Scientist: A phenylalanine on a helix is the lone aromatic residue at this site, on a K Homology domain-containing protein from Emiliania huxleyi. The binder is an antibody Fv.

Target: PRVLKLLFPHNSCGVVMGRGGEFIRQLITATGASVRISQPSEMIVATQERVVTISGNVAAVDAAQDAIFQRM

Starting design: VH: QVQLVQSGAEMKKPGSSVKVSCKASGGTYRKYRTDWVRQAPGQGLEWMGGISPNYDNIKYAEKFQGRLTITADRATNTAYMELSSLRFEDTAIYYCARLDFSLRTLRFDFYWGQGTLVTVSS VL: DIVMTQSPLSLPVTPGEPASISCRSNQSLDEYNYGVVLNWYLQRPGQSPQVLIYFISKRAPGVPDRFSGSGSGTDFTLKISRVEAEDVGVYYCMQEYTMIATFGPGTKVDIK

Colleague: All structures and binding outcomes here are computed, not measured. H: and L: mark the antibody's heavy and light chains, target residues have no prefix, and numbering is sequential along each chain. Each variant is compared with its parent, the best design so far, and only an improvement replaces it.

Scientist: H:Tyr55 packs against Ala30, Thr31 and Ala63, and L:Tyr32 against Gln39 and Pro40. True or false: H:Tyr55Phe with L:Tyr32Asp would outperform the parent.

Colleague: False, it is predicted to underperform. H:Phe55 keeps the packing but loses a backbone hydrogen bond to Asn57, while L:Asp32 trades packing for a hydrogen bond to Gln39. Either could be responsible.

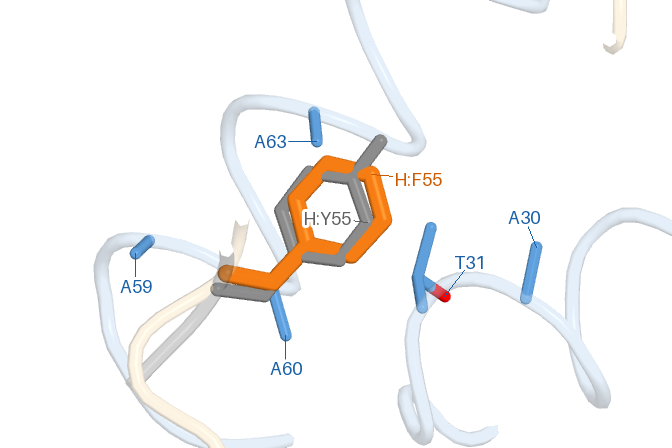
H:Tyr55Phe beside Ala30, Thr31 and Ala63, with the old side chain gray, the new orange and target residues blue. Each close-up shows one of several predicted models, with close polar atoms joined by dashes; a bond that most other predictions lack is treated as absent in the text.

Scientist: H:Asn57 hydrogen-bonds to Thr31's backbone. Does H:Asn57Leu with H:Tyr55Ser improve or worsen binding?

Colleague: It worsens predicted binding greatly, leaving no reliable pose. Serine probably cannot cover the ring's patch, and leucine's side chain cannot hydrogen-bond.

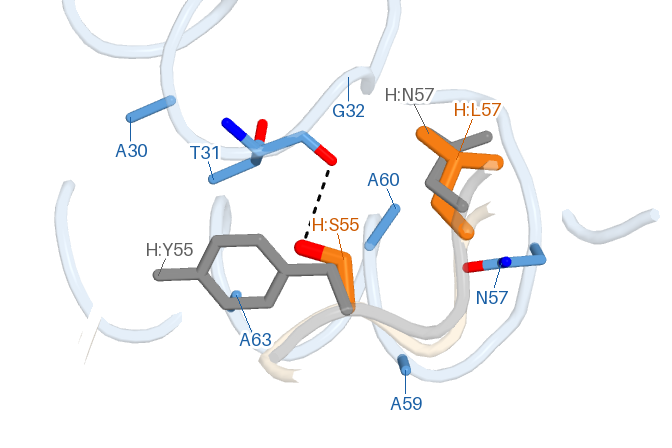
H:Tyr55Ser and H:Asn57Leu near Thr31, Asn57 and Ala63.

Scientist: L:Tyr97 hydrogen-bonds to Ser34. Is L:Tyr97Ser with H:Tyr55Gly likely to strengthen binding?

Colleague: No, it is predicted to weaken it severely. The placement is uncertain, but removing two rings plausibly leaves gaps.

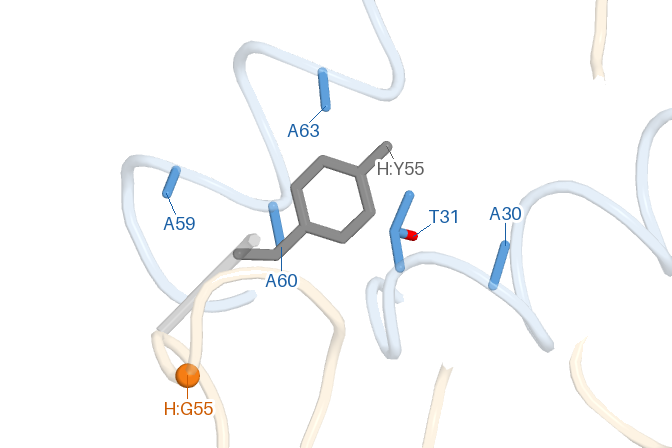
H:Tyr55Gly, laid onto the parent's pose, near Ala30, Thr31 and Ala63.

Scientist: L:Phe55 lies against Arg25, Gln26 and Thr29. After L:Phe55Tyr, H:Tyr55Asn and H:Asn57Thr, does the binder attach better?

Colleague: No, far less well in the model. Without a dependable pose, contacts cannot explain it, though losing the H:55 ring is again a suspect.

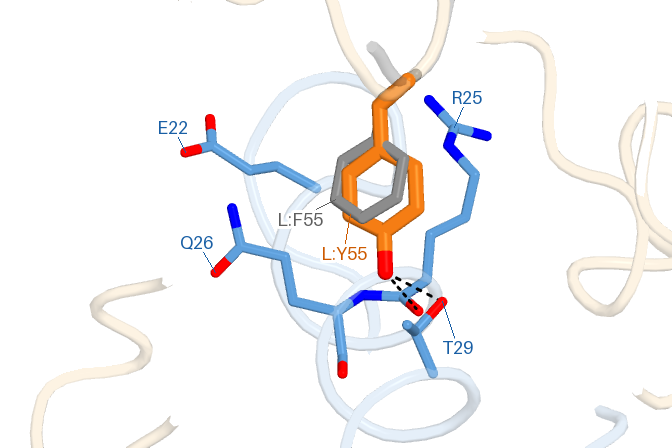
L:Phe55Tyr beside Arg25, Gln26 and Thr29.

Scientist: L:Gly35 grazes Ile28, and L:Val37 packs against Arg25. True or false: L:Gly35Asp with L:Val37Arg would boost affinity.

Colleague: False; predicted affinity drops sharply. L:Asp35 hydrogen-bonds to Ser34, while L:Tyr97 loses that bond, and L:Arg37 rests on Thr29. A positive charge near Arg25 may be unwelcome.

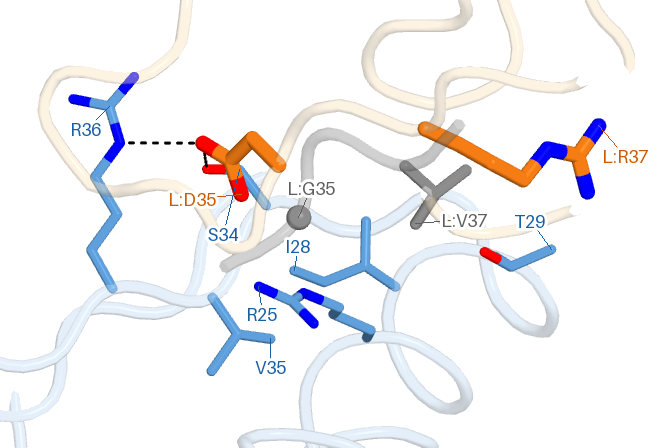
L:Gly35Asp and L:Val37Arg near Arg25, Thr29 and Ser34.

Scientist: Take the tyrosines facing Ala30 and Ser34. True or false: H:Tyr55Trp with L:Tyr97Gln would beat the parent.

Colleague: False, it is expected to fall short. Tryptophan also reaches Ala59 and Ala60 but loses the backbone bond to Asn57, and L:Gln97 finds no lasting contact. Wider packing apparently does not repay the lost bonds.

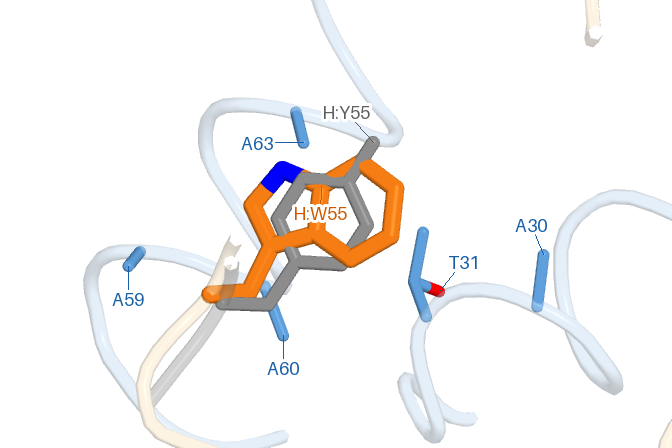
H:Tyr55Trp beside Ala30, Thr31, Ala59, Ala60 and Ala63.

Scientist: Do H:Tyr55His, L:Tyr32His and L:Phe55Ile, replacing the rings on Ala30, Gln39 and Arg25, help or hurt?

Colleague: They hurt predicted binding badly, and no trustworthy pose emerges. Shrinking three packing residues together may sacrifice too much surface.

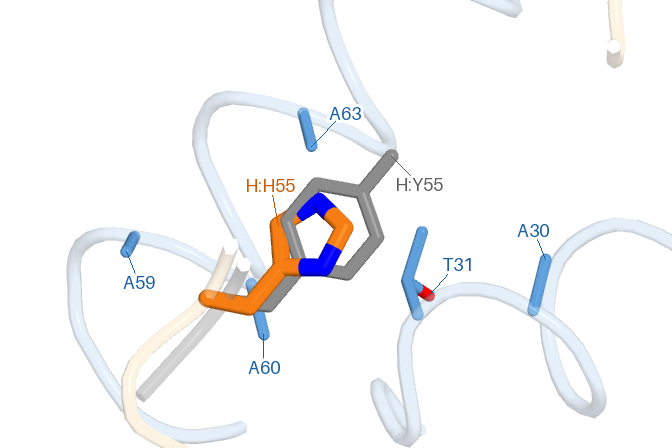
H:Tyr55His near Ala30, Thr31 and Ala63.

Scientist: H:Phe101 covers Ala30, and L:Tyr34 touches Met17 and Ile24. Is H:Phe101Val with L:Tyr34Pro likely to strengthen binding?

Colleague: No, it probably weakens it greatly. The model cannot place this variant with confidence, so the cause is unclear.

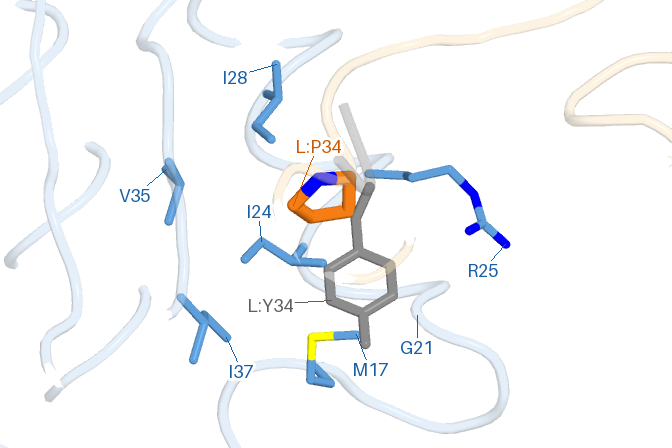
L:Tyr34Pro near Met17, Ile24 and Ile28.

Scientist: H:Phe108 packs against Gln26 and Thr29, and L:Asn33 just brushes Arg36. Does the binder attach better after H:Phe108Met and L:Asn33Asp?

Colleague: Yes, it is predicted to, and this becomes the parent. H:Met108 keeps only Gln26, but L:Asp33 forms a salt bridge with Arg36, and L:Tyr32 and L:Tyr34 gain contact with Ile37. The charge pairing is a plausible cause, though not isolated.

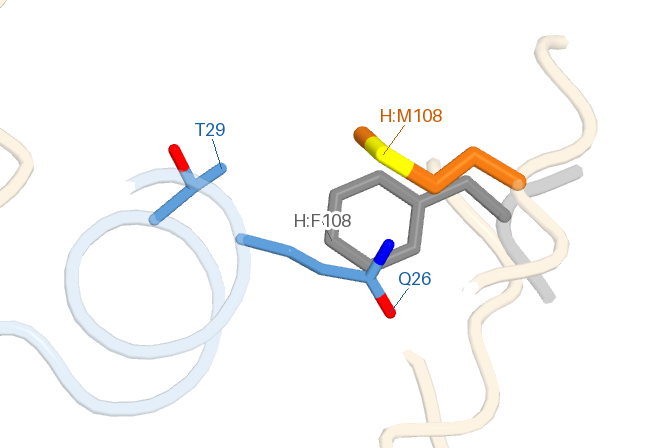
H:Phe108Met beside Gln26 and Thr29.

Scientist: H:Ser52 hydrogen-bonds to Ala30's backbone, L:Tyr32 contacts Ile37, Gln39 and Pro40, and L:Thr98 touches Ser34. True or false: H:Ser52Ile, L:Tyr32Asp and L:Thr98Ile would raise affinity.

Colleague: True, computed affinity rises, and all three carry forward. H:Ile52 packs against Thr31, and L:Ile98 against Gly32 and Ser34. L:Asp32 only skims Arg36, and L:Asp30 loses a salt bridge to it, so the added nonpolar packing seems the likelier benefit.

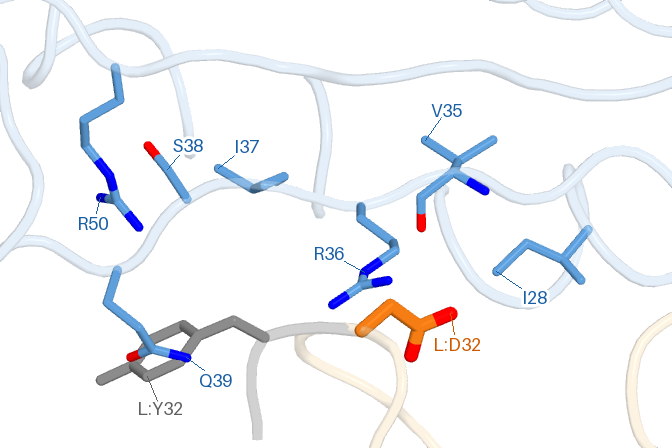
L:Tyr32Asp near Arg36, Ile37 and Gln39.

Scientist: H:Ile52 and H:Asn57 both contact Thr31. True or false: H:Ile52Leu with H:Asn57Asp would outperform the parent.

Colleague: False, it is predicted to do worse. Leucine still touches Thr31, but H:Asp57 bonds to the target's Asn57 instead. H:Tyr55 loses its contacts with Thr31, Asn57 and Ala59, suggesting the loop shifts.

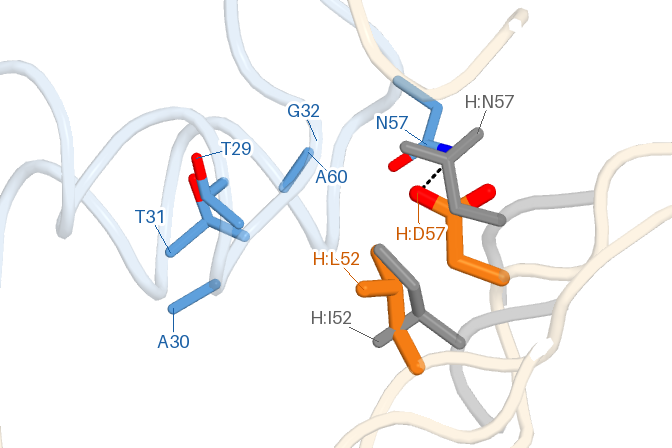
H:Ile52Leu and H:Asn57Asp near Thr31 and Asn57.

Scientist: H:Arg33 hydrogen-bonds to Thr29's backbone, and H:Tyr55 now also reaches Ala59. Does H:Arg33Pro with H:Tyr55Trp improve or worsen binding?

Colleague: It worsens it greatly, by prediction. Proline cannot donate that bond and hardly meets Thr29. Tryptophan bonds to Ala30's backbone, but backbone bonds to Asn57 and Gln26 disappear, so the disturbance seems to spread.

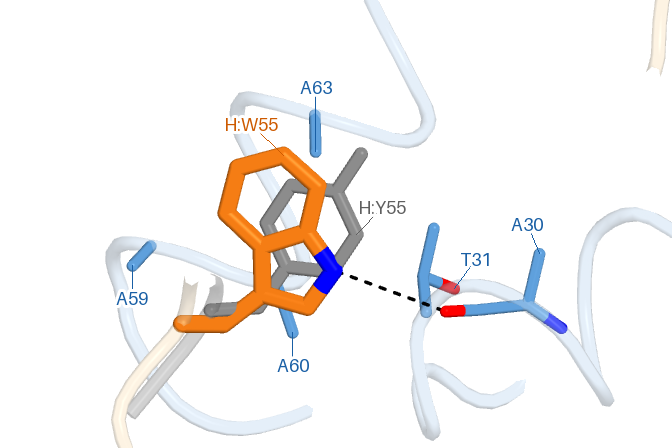
H:Tyr55Trp beside Ala30, Thr31, Ala59 and Ala63.

Scientist: H:Arg107's backbone bonds to Gln26, and L:Gly35 has no stable contact. Is H:Arg107Ser with L:Gly35Asn likely to strengthen binding?

Colleague: Yes, the predictions favor it, making it the parent. H:Ser107 scarcely reaches Gln26, but L:Asn35 packs against Ile28 and hydrogen-bonds to Ser34 and Val35's backbone. An amide, both donor and acceptor, probably suits this strand edge, though the partner mutation may contribute.

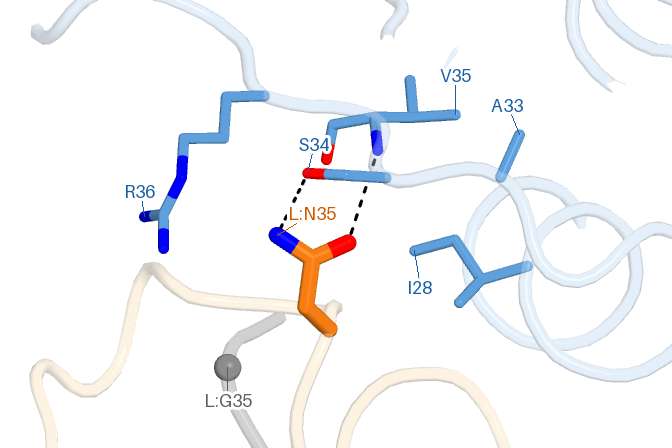
L:Gly35Asn near Ile28, Ser34 and Val35, with the old binder laid onto the new pose.

Scientist: H:Phe101 touches Ala30, H:Leu103 touches Leu27 and Ala67, and L:Tyr34 spans Met17, Gly21, Ile24 and Arg25. After H:Phe101Leu, H:Leu103Tyr and L:Tyr34His, is attachment better?

Colleague: No, the modelled attachment is much poorer. H:Leu101 keeps Ala30 and H:Tyr103 adds Phe23 and Ala30, but L:His34 retains only Met17 and Ile24. L:Val37 and L:Phe55 also lose packing, so perhaps the bulkier H:Tyr103 displaces the helix.

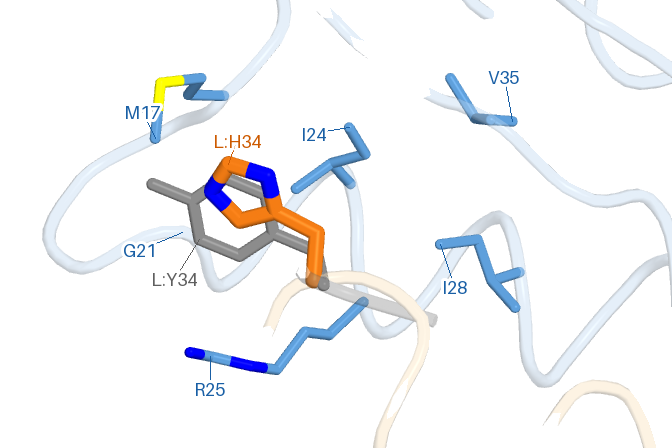
L:Tyr34His near Met17, Gly21, Ile24 and Arg25.

Scientist: H:Asn57 now bonds to the backbones of Thr31 and Gly32. True or false: H:Asn57Thr, with L:Tyr34Pro replacing the ring on Met17, would boost affinity.

Colleague: False; predicted affinity stays about level, so the parent remains. Threonine keeps the Thr31 bond and adds one to Asn57, while proline packs against Ile24 and Ile28. Both appeared in poor variants earlier, so their partners or that parent may have been the problem.

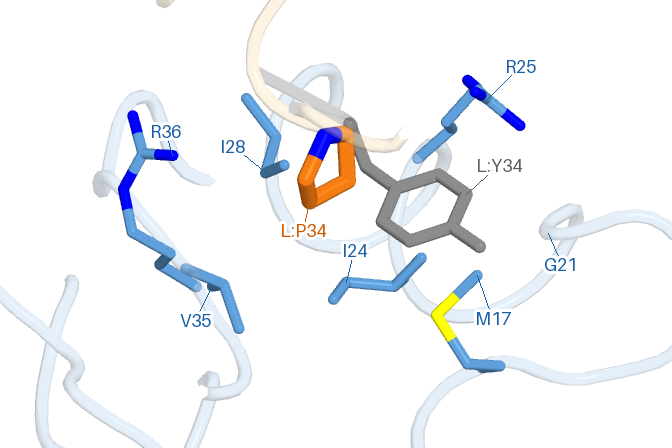
L:Tyr34Pro near Met17, Ile24 and Ile28.

Scientist: H:Ile52 touches Thr31, L:Tyr97 now bonds to Arg36, and L:Ile98 covers Gly32 and Ser34. True or false: H:Ile52Asn, L:Tyr97Asp and L:Ile98Thr would beat the parent.

Colleague: False, it is expected to underperform. H:Asn52 bonds to Ala30's backbone, L:Thr98 keeps only Ser34, and L:Asp97 holds no steady contact despite its charge. Lost packing and shorter reach may both matter.

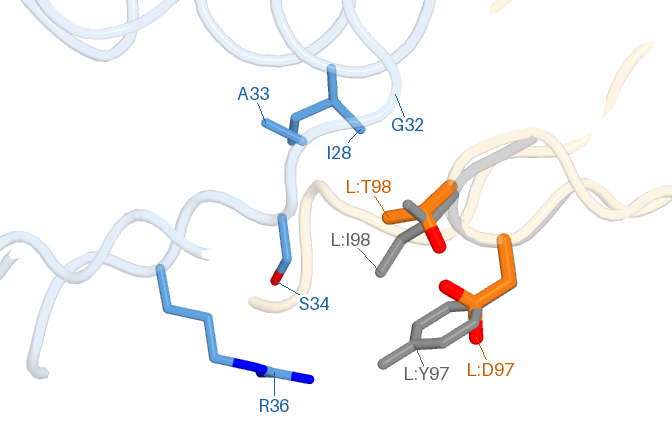
L:Ile98Thr and L:Tyr97Asp near Gly32, Ser34 and Arg36.

Scientist: Which design is best overall?

Colleague: The one carrying H:Ser52Ile, H:Arg107Ser, H:Phe108Met, L:Tyr32Asp, L:Asn33Asp, L:Gly35Asn and L:Thr98Ile. It is predicted to bind far better than the start, with a confidently modelled interface.

Final design: VH: QVQLVQSGAEMKKPGSSVKVSCKASGGTYRKYRTDWVRQAPGQGLEWMGGIIPNYDNIKYAEKFQGRLTITADRATNTAYMELSSLRFEDTAIYYCARLDFSLRTLSMDFYWGQGTLVTVSS VL: DIVMTQSPLSLPVTPGEPASISCRSNQSLDEDDYNVVLNWYLQRPGQSPQVLIYFISKRAPGVPDRFSGSGSGTDFTLKISRVEAEDVGVYYCMQEYIMIATFGPGTKVDIK

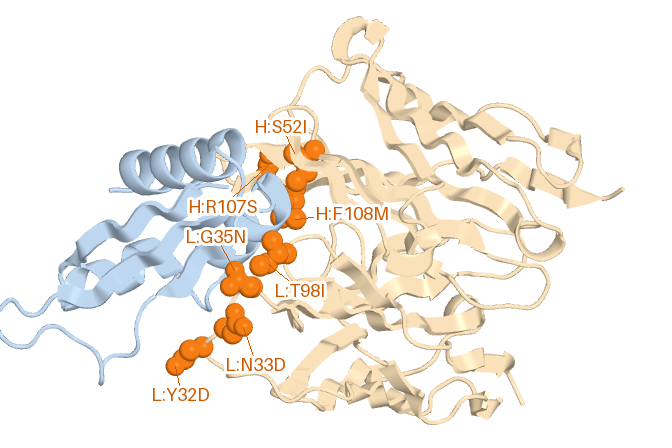
The final complex, target pale blue and binder pale orange, with side chains that differ from the start as orange spheres.

Scientist: So what does this target want?

Colleague: The predictions favor nonpolar cover on its helices: H:Tyr55 over Ala30, Thr31, Ala59 and Ala63, H:Phe101 on Ala30, H:Leu103 on Leu27, H:Leu106 on Phe23, and L:Phe55 along Arg25 to Thr29. Isoleucines at H:52 and L:98 suit Thr31 and Gly32, while L:34 appears to accept tyrosine or proline.

They also favor polar partners: H:Arg33 and H:Asn57 for the backbone from Thr29 to Gly32, L:Asn35 for the strand edge, L:Asp33 and L:Tyr97 for Arg36, and L:Lys58 for Glu22.

Variants that replace H:Tyr55, shorten L:Tyr97 or H:Phe101, or put arginine at L:37 or proline at H:33 all fare worse in prediction. Those are changes to avoid, though each comes with other mutations and none is blamed alone.